Engineer: A phenylalanine on one of the target's helices sits at the edge of a greasy patch, beside a strand surface rich in tyrosines. The target is a plasmid stabilization system protein from Eubacteriales: MGKVEYSPKAQEDLWKIRAYIIENFGIDTAQKALVKITASINRLGEYPLLGVSLSKMFDVSTDYMYLFCGKNYVFYRIEGNIVKVVRVLNEQQDFLRVLFEIYIDSDEDEDQ

The starting design is an 82-residue helical minibinder: MSEKDKEFIDELLEFAVVFKHLLKKAEAAGKPTEEARKALNEFIDYIKYLANSDEPITEEEIKKALNLAKEFVKLLKEVKKQ

Modelled complex:
Amino acid sequence: MGKVEYSPKAQEDLWKIRAYIIENFGIDTAQKALVKITASINRLGEYPLLGVSLSKMFDVSTDYMYLFCGKNYVFYRIEGNIVKVVRVLNEQQDFLRVLFEIYIDSDEDEDQ
Amino acid sequence: MSEKDKEFIDELLEFAVVFKHLLKKAEAAGKPTEEARKALNEFIDYIKYLANSDEPITEEEIKKALNLAKEFVKLLKEVKKQ
Repeated sequence: MGKVEYSPKAQEDLWKIRAYIIENFGIDTAQKALVKITASINRLGEYPLLGVSLSKMFDVSTDYMYLFCGKNYVFYRIEGNIVKVVRVLNEQQDFLRVLFEIYIDSDEDEDQ
Repeated sequence: MSEKDKEFIDELLEFAVVFKHLLKKAEAAGKPTEEARKALNEFIDYIKYLANSDEPITEEEIKKALNLAKEFVKLLKEVKKQ
């Protein structure tokens, strides 16, 4: 049975998703959502090829993969017997703004 | 390609996955997405150019990639307002 490891960024992503859901839906809903995300990711440990190859999707040389489940994008790599989760993005966040601000921060209009 | 360059490409690909999903949702809702689709295709084509190059990614190429993502986001915001 394969192992799953989470990067520091993926751990931070999950913390942010939890905080978002608590703020909007309450702690019980957040706990249930995190259980579902974790269960889906643990299943990748058993079946690493459940996701989609970004190399095939974009015709780009990369070992990156993703799985969309439970309203979350799980980005990962397969390294030997380990599924390494790199990022987790939730579709219910304003993730366009989050991604955009991380890399395109100057002159960003916060009202938009 | 350096490890830093590979990480940048991977982050651009994360954007591309999310962008394709959002554009598909807008298309399924019947919204006028042709300009946003063209911007997304240009972004993806540029990622492919960067990923297939053996040269280090330059500062100018980083700025171009981010500007292409920004242009898609602006066009998608306009689509979502409709």

Analyst: All structures and binding changes here are computed, with no laboratory measurement. Each round makes substitutions in the template, the best binder so far.

Engineer: True or false: Leu13→Val + Phe15→Leu + Ala16→Val strengthens binding.

Analyst: False; predicted binding weakens. Leu15 gains hydrophobic partners, but the shorter Val13 loses target Val60 and Thr62. The pose shifts, and binder Glu14 loses its salt bridge to target Arg87.

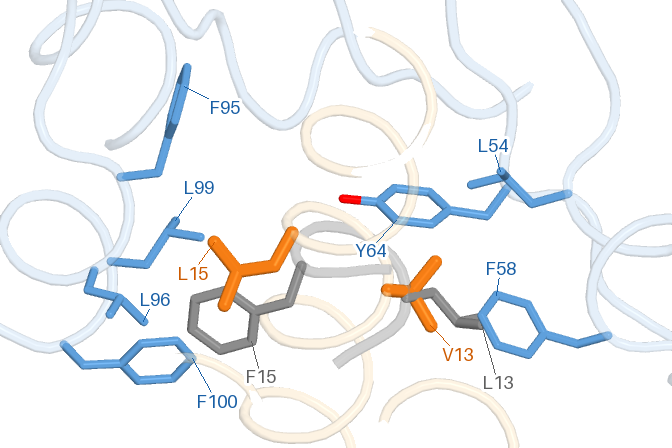
Leu13→Val + Phe15→Leu near target Leu54, Phe58 and Leu99, with old side chains gray, new ones orange and target residues blue. In every panel, a dashed line is a polar contact in that particular model; the description keeps to bonds found in a majority of the models.

Engineer: I need to at least equal the template. Does Val17→Ile + Leu66→Tyr + Lys70→Ala clear that bar?

Analyst: Yes, it is predicted to match. Ile17 keeps valine's partners, target Leu54, Met57, Phe58, Tyr66, Tyr73 and Phe75, suggesting room for another methyl. The other two give up target Ile104 and Phe100. The template stays.

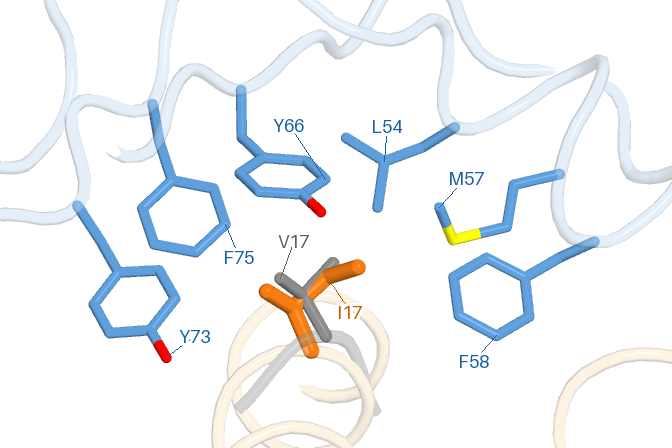
Val17→Ile among target Leu54, Phe58, Tyr73 and Phe75.

Engineer: Does Lys25→Phe + Lys48→Arg leave binding better or worse?

Analyst: Neither, by prediction, so neither is kept. Phe25 forfeits the salt bridge to target Glu91, while Arg48, on the second helix, adds a hydrogen bond to target Phe58's backbone.

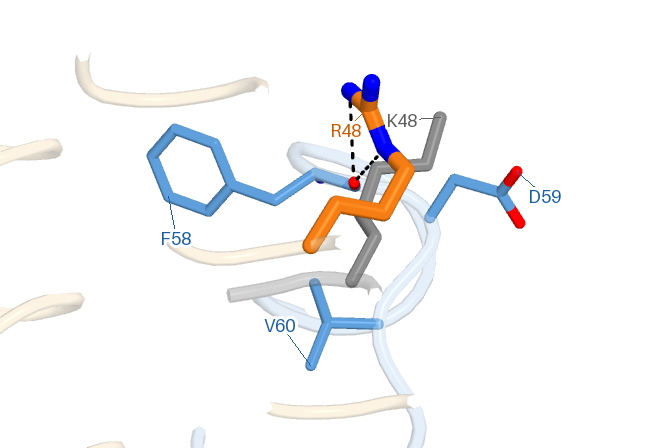
Lys48→Arg beside target Phe58, Asp59 and Val60.

Engineer: In what direction, if any, does Glu11→Arg + Phe15→Val move binding?

Analyst: Upward in the model, making this the template. Position 11 trades target Lys9 and Tyr103 for a hydrogen bond to Tyr64, despite target Arg87's like charge nearby. Val15 loses target Leu99, the pose shifts, and binder Lys48 pairs with target Asp59. Neither substitution can take sole credit.

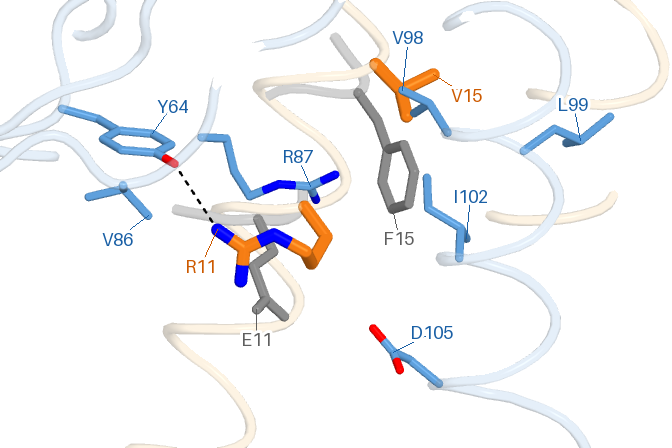
Glu11→Arg + Phe15→Val near target Tyr64, Arg87 and Leu99.

Engineer: What does Glu14→Asp + Lys25→Ile do?

Analyst: It sharply weakens predicted binding. Asp14, one carbon shorter, keeps target Tyr64 and Phe75 but no longer reaches Arg87. Ile25 loses target Glu91, but so did Phe25 without evident cost, which points toward position 14.

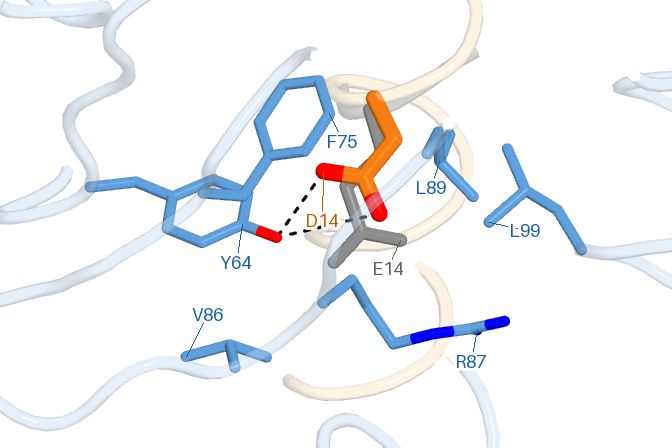
Glu14→Asp beside target Tyr64, Phe75 and Arg87.

Engineer: True or false: with Phe8→Tyr + Ala16→Tyr, the binder no longer matches the template.

Analyst: True, it is expected to bind less well. Tyr8 gains backbone hydrogen bonds to target Asp105 and Ser106. Tyr16 still meets target Phe58, but its neighbours Leu13 and Val17 lose hydrophobic contacts, possibly crowded by the ring.

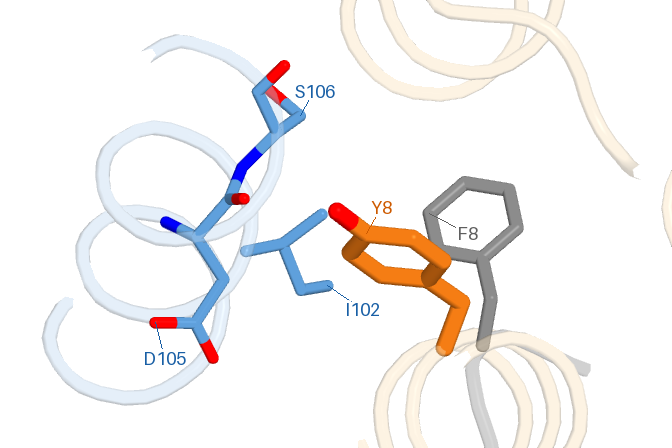
Phe8→Tyr near target Ile102, Asp105 and Ser106.

Engineer: True or false: Asp10→Glu + Glu59→Lys strengthens binding.

Analyst: False; modelled binding is essentially unchanged, and the template stands. Glu10 keeps aspartate's salt bridge to target Arg77 but approaches the acidic Asp63. Lys59, on the third helix, removes a like-charge pairing with target Glu108 yet only grazes Asp107.

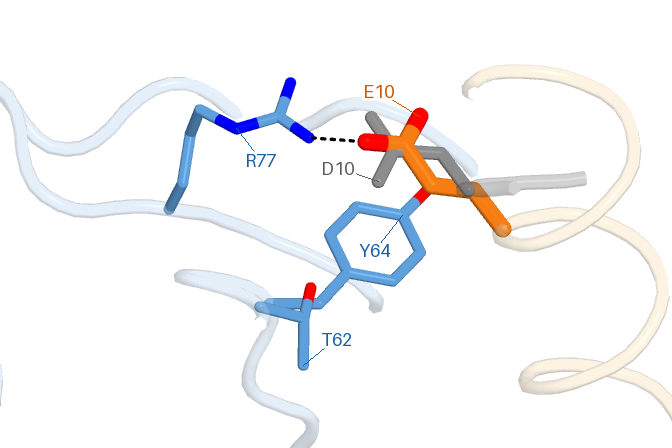
Asp10→Glu beside target Thr62, Tyr64 and Arg77.

Engineer: Does Asp10→Asn + Arg11→Tyr + Leu13→Met at least equal the template?

Analyst: No, the prediction falls short. Neutral Asn10 loses the salt bridge to target Arg77, and Met13 loses Thr62. Tyr11 gains hydrophobic partners, but both it and binder Glu14 stop hydrogen bonding to target Tyr64.

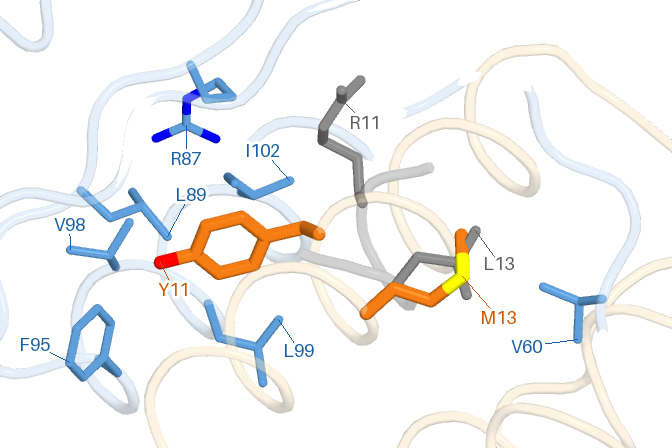
Arg11→Tyr + Leu13→Met near target Val60, Arg87, Leu99 and Ile102.

Engineer: Is Leu22→Ser + Ile44→Tyr better or worse?

Analyst: Computed binding looks about equal, so the template remains. Position 22 has no lasting target contact either way, and Tyr44 rests on target Phe58 as isoleucine does. Binder Lys25 loses target Glu91 without apparent penalty.

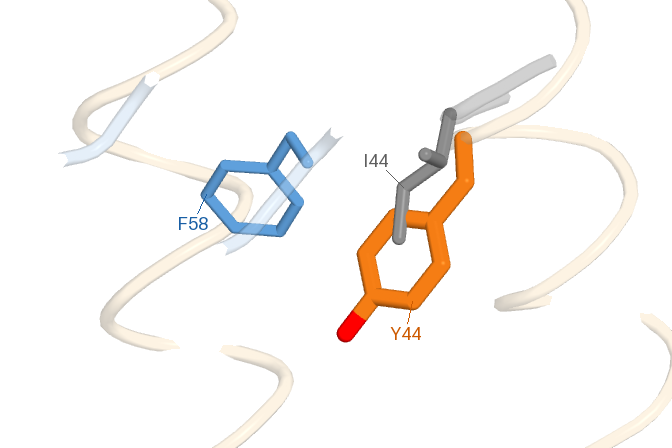
Ile44→Tyr against target Phe58.

Engineer: Which way, if any, does Lys25→Arg + Ile62→Lys move binding?

Analyst: Upward, by prediction, and both carry forward. Arg25 retains the salt bridge to target Glu91, Lys62 newly brushes target Tyr103, and binder Arg11 settles against target Arg87. These small differences don't clearly explain the gain.

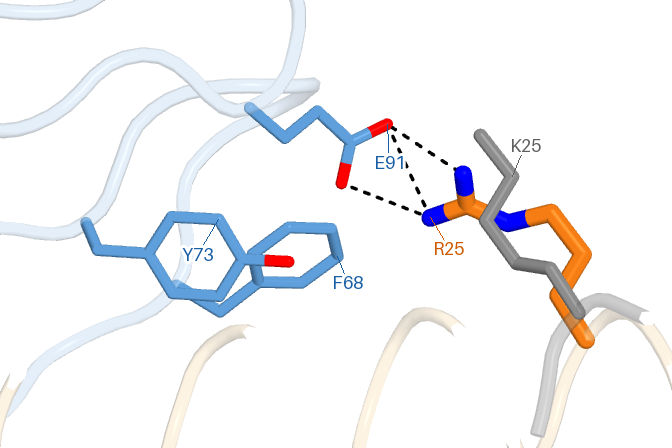
Lys25→Arg near target Phe68, Tyr73 and Glu91.

Engineer: What does Asp10→Glu + Lys70→Ala + Lys74→Leu do?

Analyst: It strengthens predicted binding and becomes the template. Asp10 has by now lost its salt bridge to target Arg77, and the longer glutamate restores it. That may explain why Glu10 brings no evident gain earlier, when the bridge is intact. Ala70 and Leu74 also remove charges near target Leu96, though both only skim it.

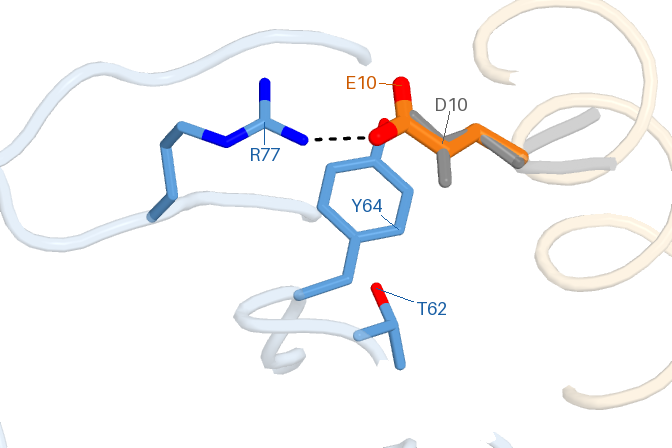
Asp10→Glu near target Thr62, Tyr64 and Arg77.

Engineer: True or false: with Met1→Ser + Glu59→Lys + Lys63→Ile, binding falls below the template's.

Analyst: False; it is predicted to bind just as well, and the template stays. Lys59 gives up a hydrogen bond to target Tyr103 but ends the like-charge pairing with Asp107. Ile63 leans on that tyrosine as lysine does, and position 1 stays off the target.

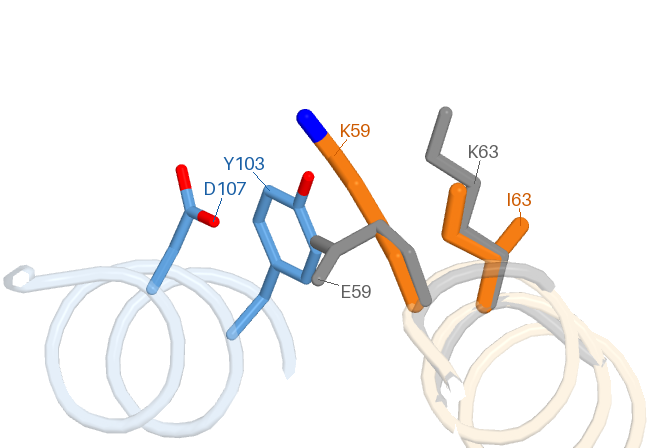
Glu59→Lys + Lys63→Ile beside target Tyr103 and Asp107.

Engineer: True or false: Leu22→Lys + Glu71→Lys strengthens binding.

Analyst: False; the prediction hardly moves, and neither is adopted. Leu22 now touches target Glu91, and lysine adds a hydrogen bond to its backbone plus contact with Phe95. Position 71 stays clear of the target.

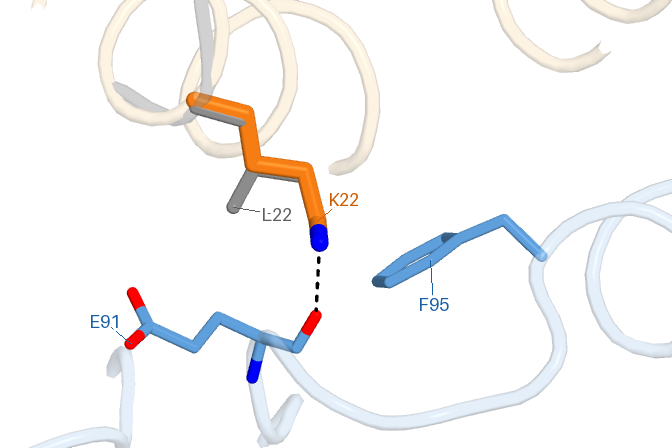
Leu22→Lys beside target Glu91 and Phe95.

Engineer: Does Glu14→Trp + Ala69→Met reach the template's level?

Analyst: Yes, it matches in the model, without replacing it. Trp14 sacrifices glutamate's hydrogen bond and salt bridge but covers target Tyr64, Phe75, Val86, Arg87 and Leu99. Met69 moves from target Leu99 to Leu96 and Phe100 as the pose shifts. Broad packing may compensate for the lost charge, something aspartate cannot offer.

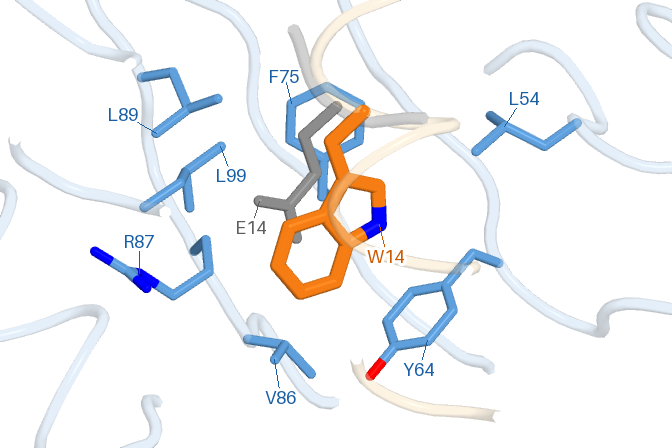
Glu14→Trp among target Tyr64, Phe75, Val86 and Arg87.

Engineer: Is Phe19→Tyr + Glu59→Pro better or worse?

Analyst: Neither; expected binding is about level, leaving the template unchanged. Tyr19 keeps phenylalanine's contact with target Phe95. Pro59 exchanges target Tyr103 and Asp107 for Glu110, again suggesting a tolerant position.

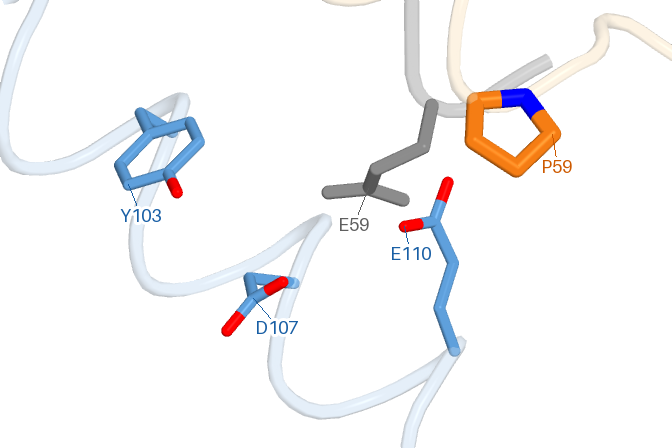
Glu59→Pro near target Tyr103, Asp107 and Glu110.

Engineer: Where, if anywhere, does Arg11→Val + Lys20→Arg move binding?

Analyst: Steeply downward, by prediction. Short Val11 keeps target Ile102 but loses Tyr64 and Arg87. As with Tyr11, binder Glu14 also loses its hydrogen bond to that target tyrosine, so Arg11 may support this network. Arg20 lets go of target Phe58 and could share the blame.

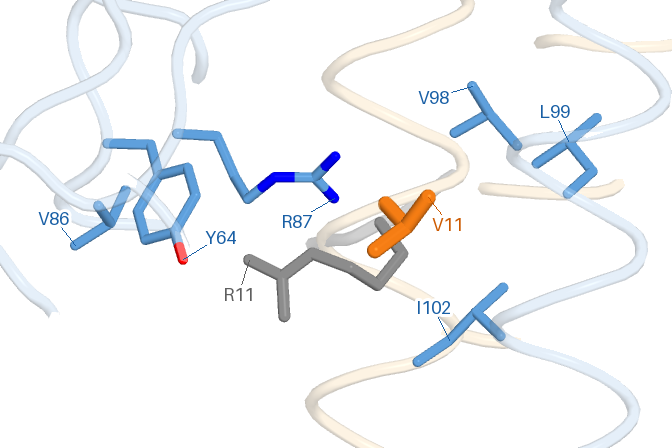
Arg11→Val near target Tyr64, Arg87 and Ile102.

Engineer: Which design is best overall?

Analyst: The one carrying Asp10→Glu + Glu11→Arg + Phe15→Val + Lys25→Arg + Ile62→Lys + Lys70→Ala + Lys74→Leu, predicted to bind far better than the start, with a confidently modelled interface: MSEKDKEFIERLLEVAVVFKHLLKRAEAAGKPTEEARKALNEFIDYIKYLANSDEPITEEEKKKALNLAAEFVLLLKEVKKQ

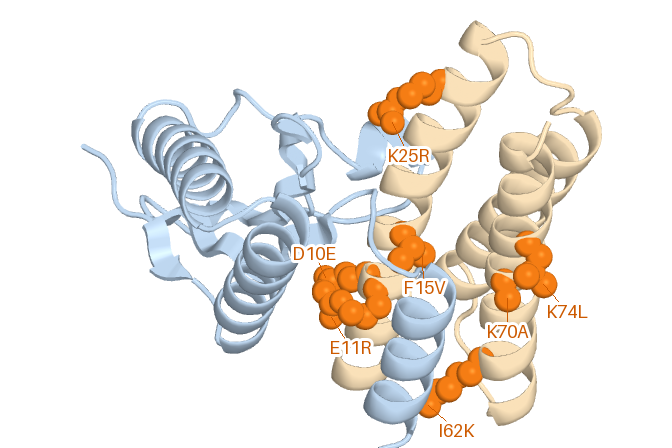
The final complex, with the target pale blue, the binder pale orange and side chains that differ from the start as orange spheres.

Engineer: What does this target want from a binder?

Analyst: The predictions favor a first helix that lays Leu13, Ala16, Val17 and Lys20 around target Phe58, with valine or isoleucine at 17 also reaching the strand aromatics. Binder Val15, Val18 and Phe19 cover target Phe95, while the third helix meets target Leu99 and Tyr103.

Alongside, they favor long charged side chains: Glu10 for target Arg77, Arg11 for target Tyr64, and Glu14 for both that tyrosine and target Arg87, though tryptophan can be tolerated at 14. Binder positions 22, 44 and 59 look permissive.

They argue against aspartate at 14, valine or tyrosine at 11, replacing Leu13 and enlarging Ala16, although each warning comes from substitutions made in combination.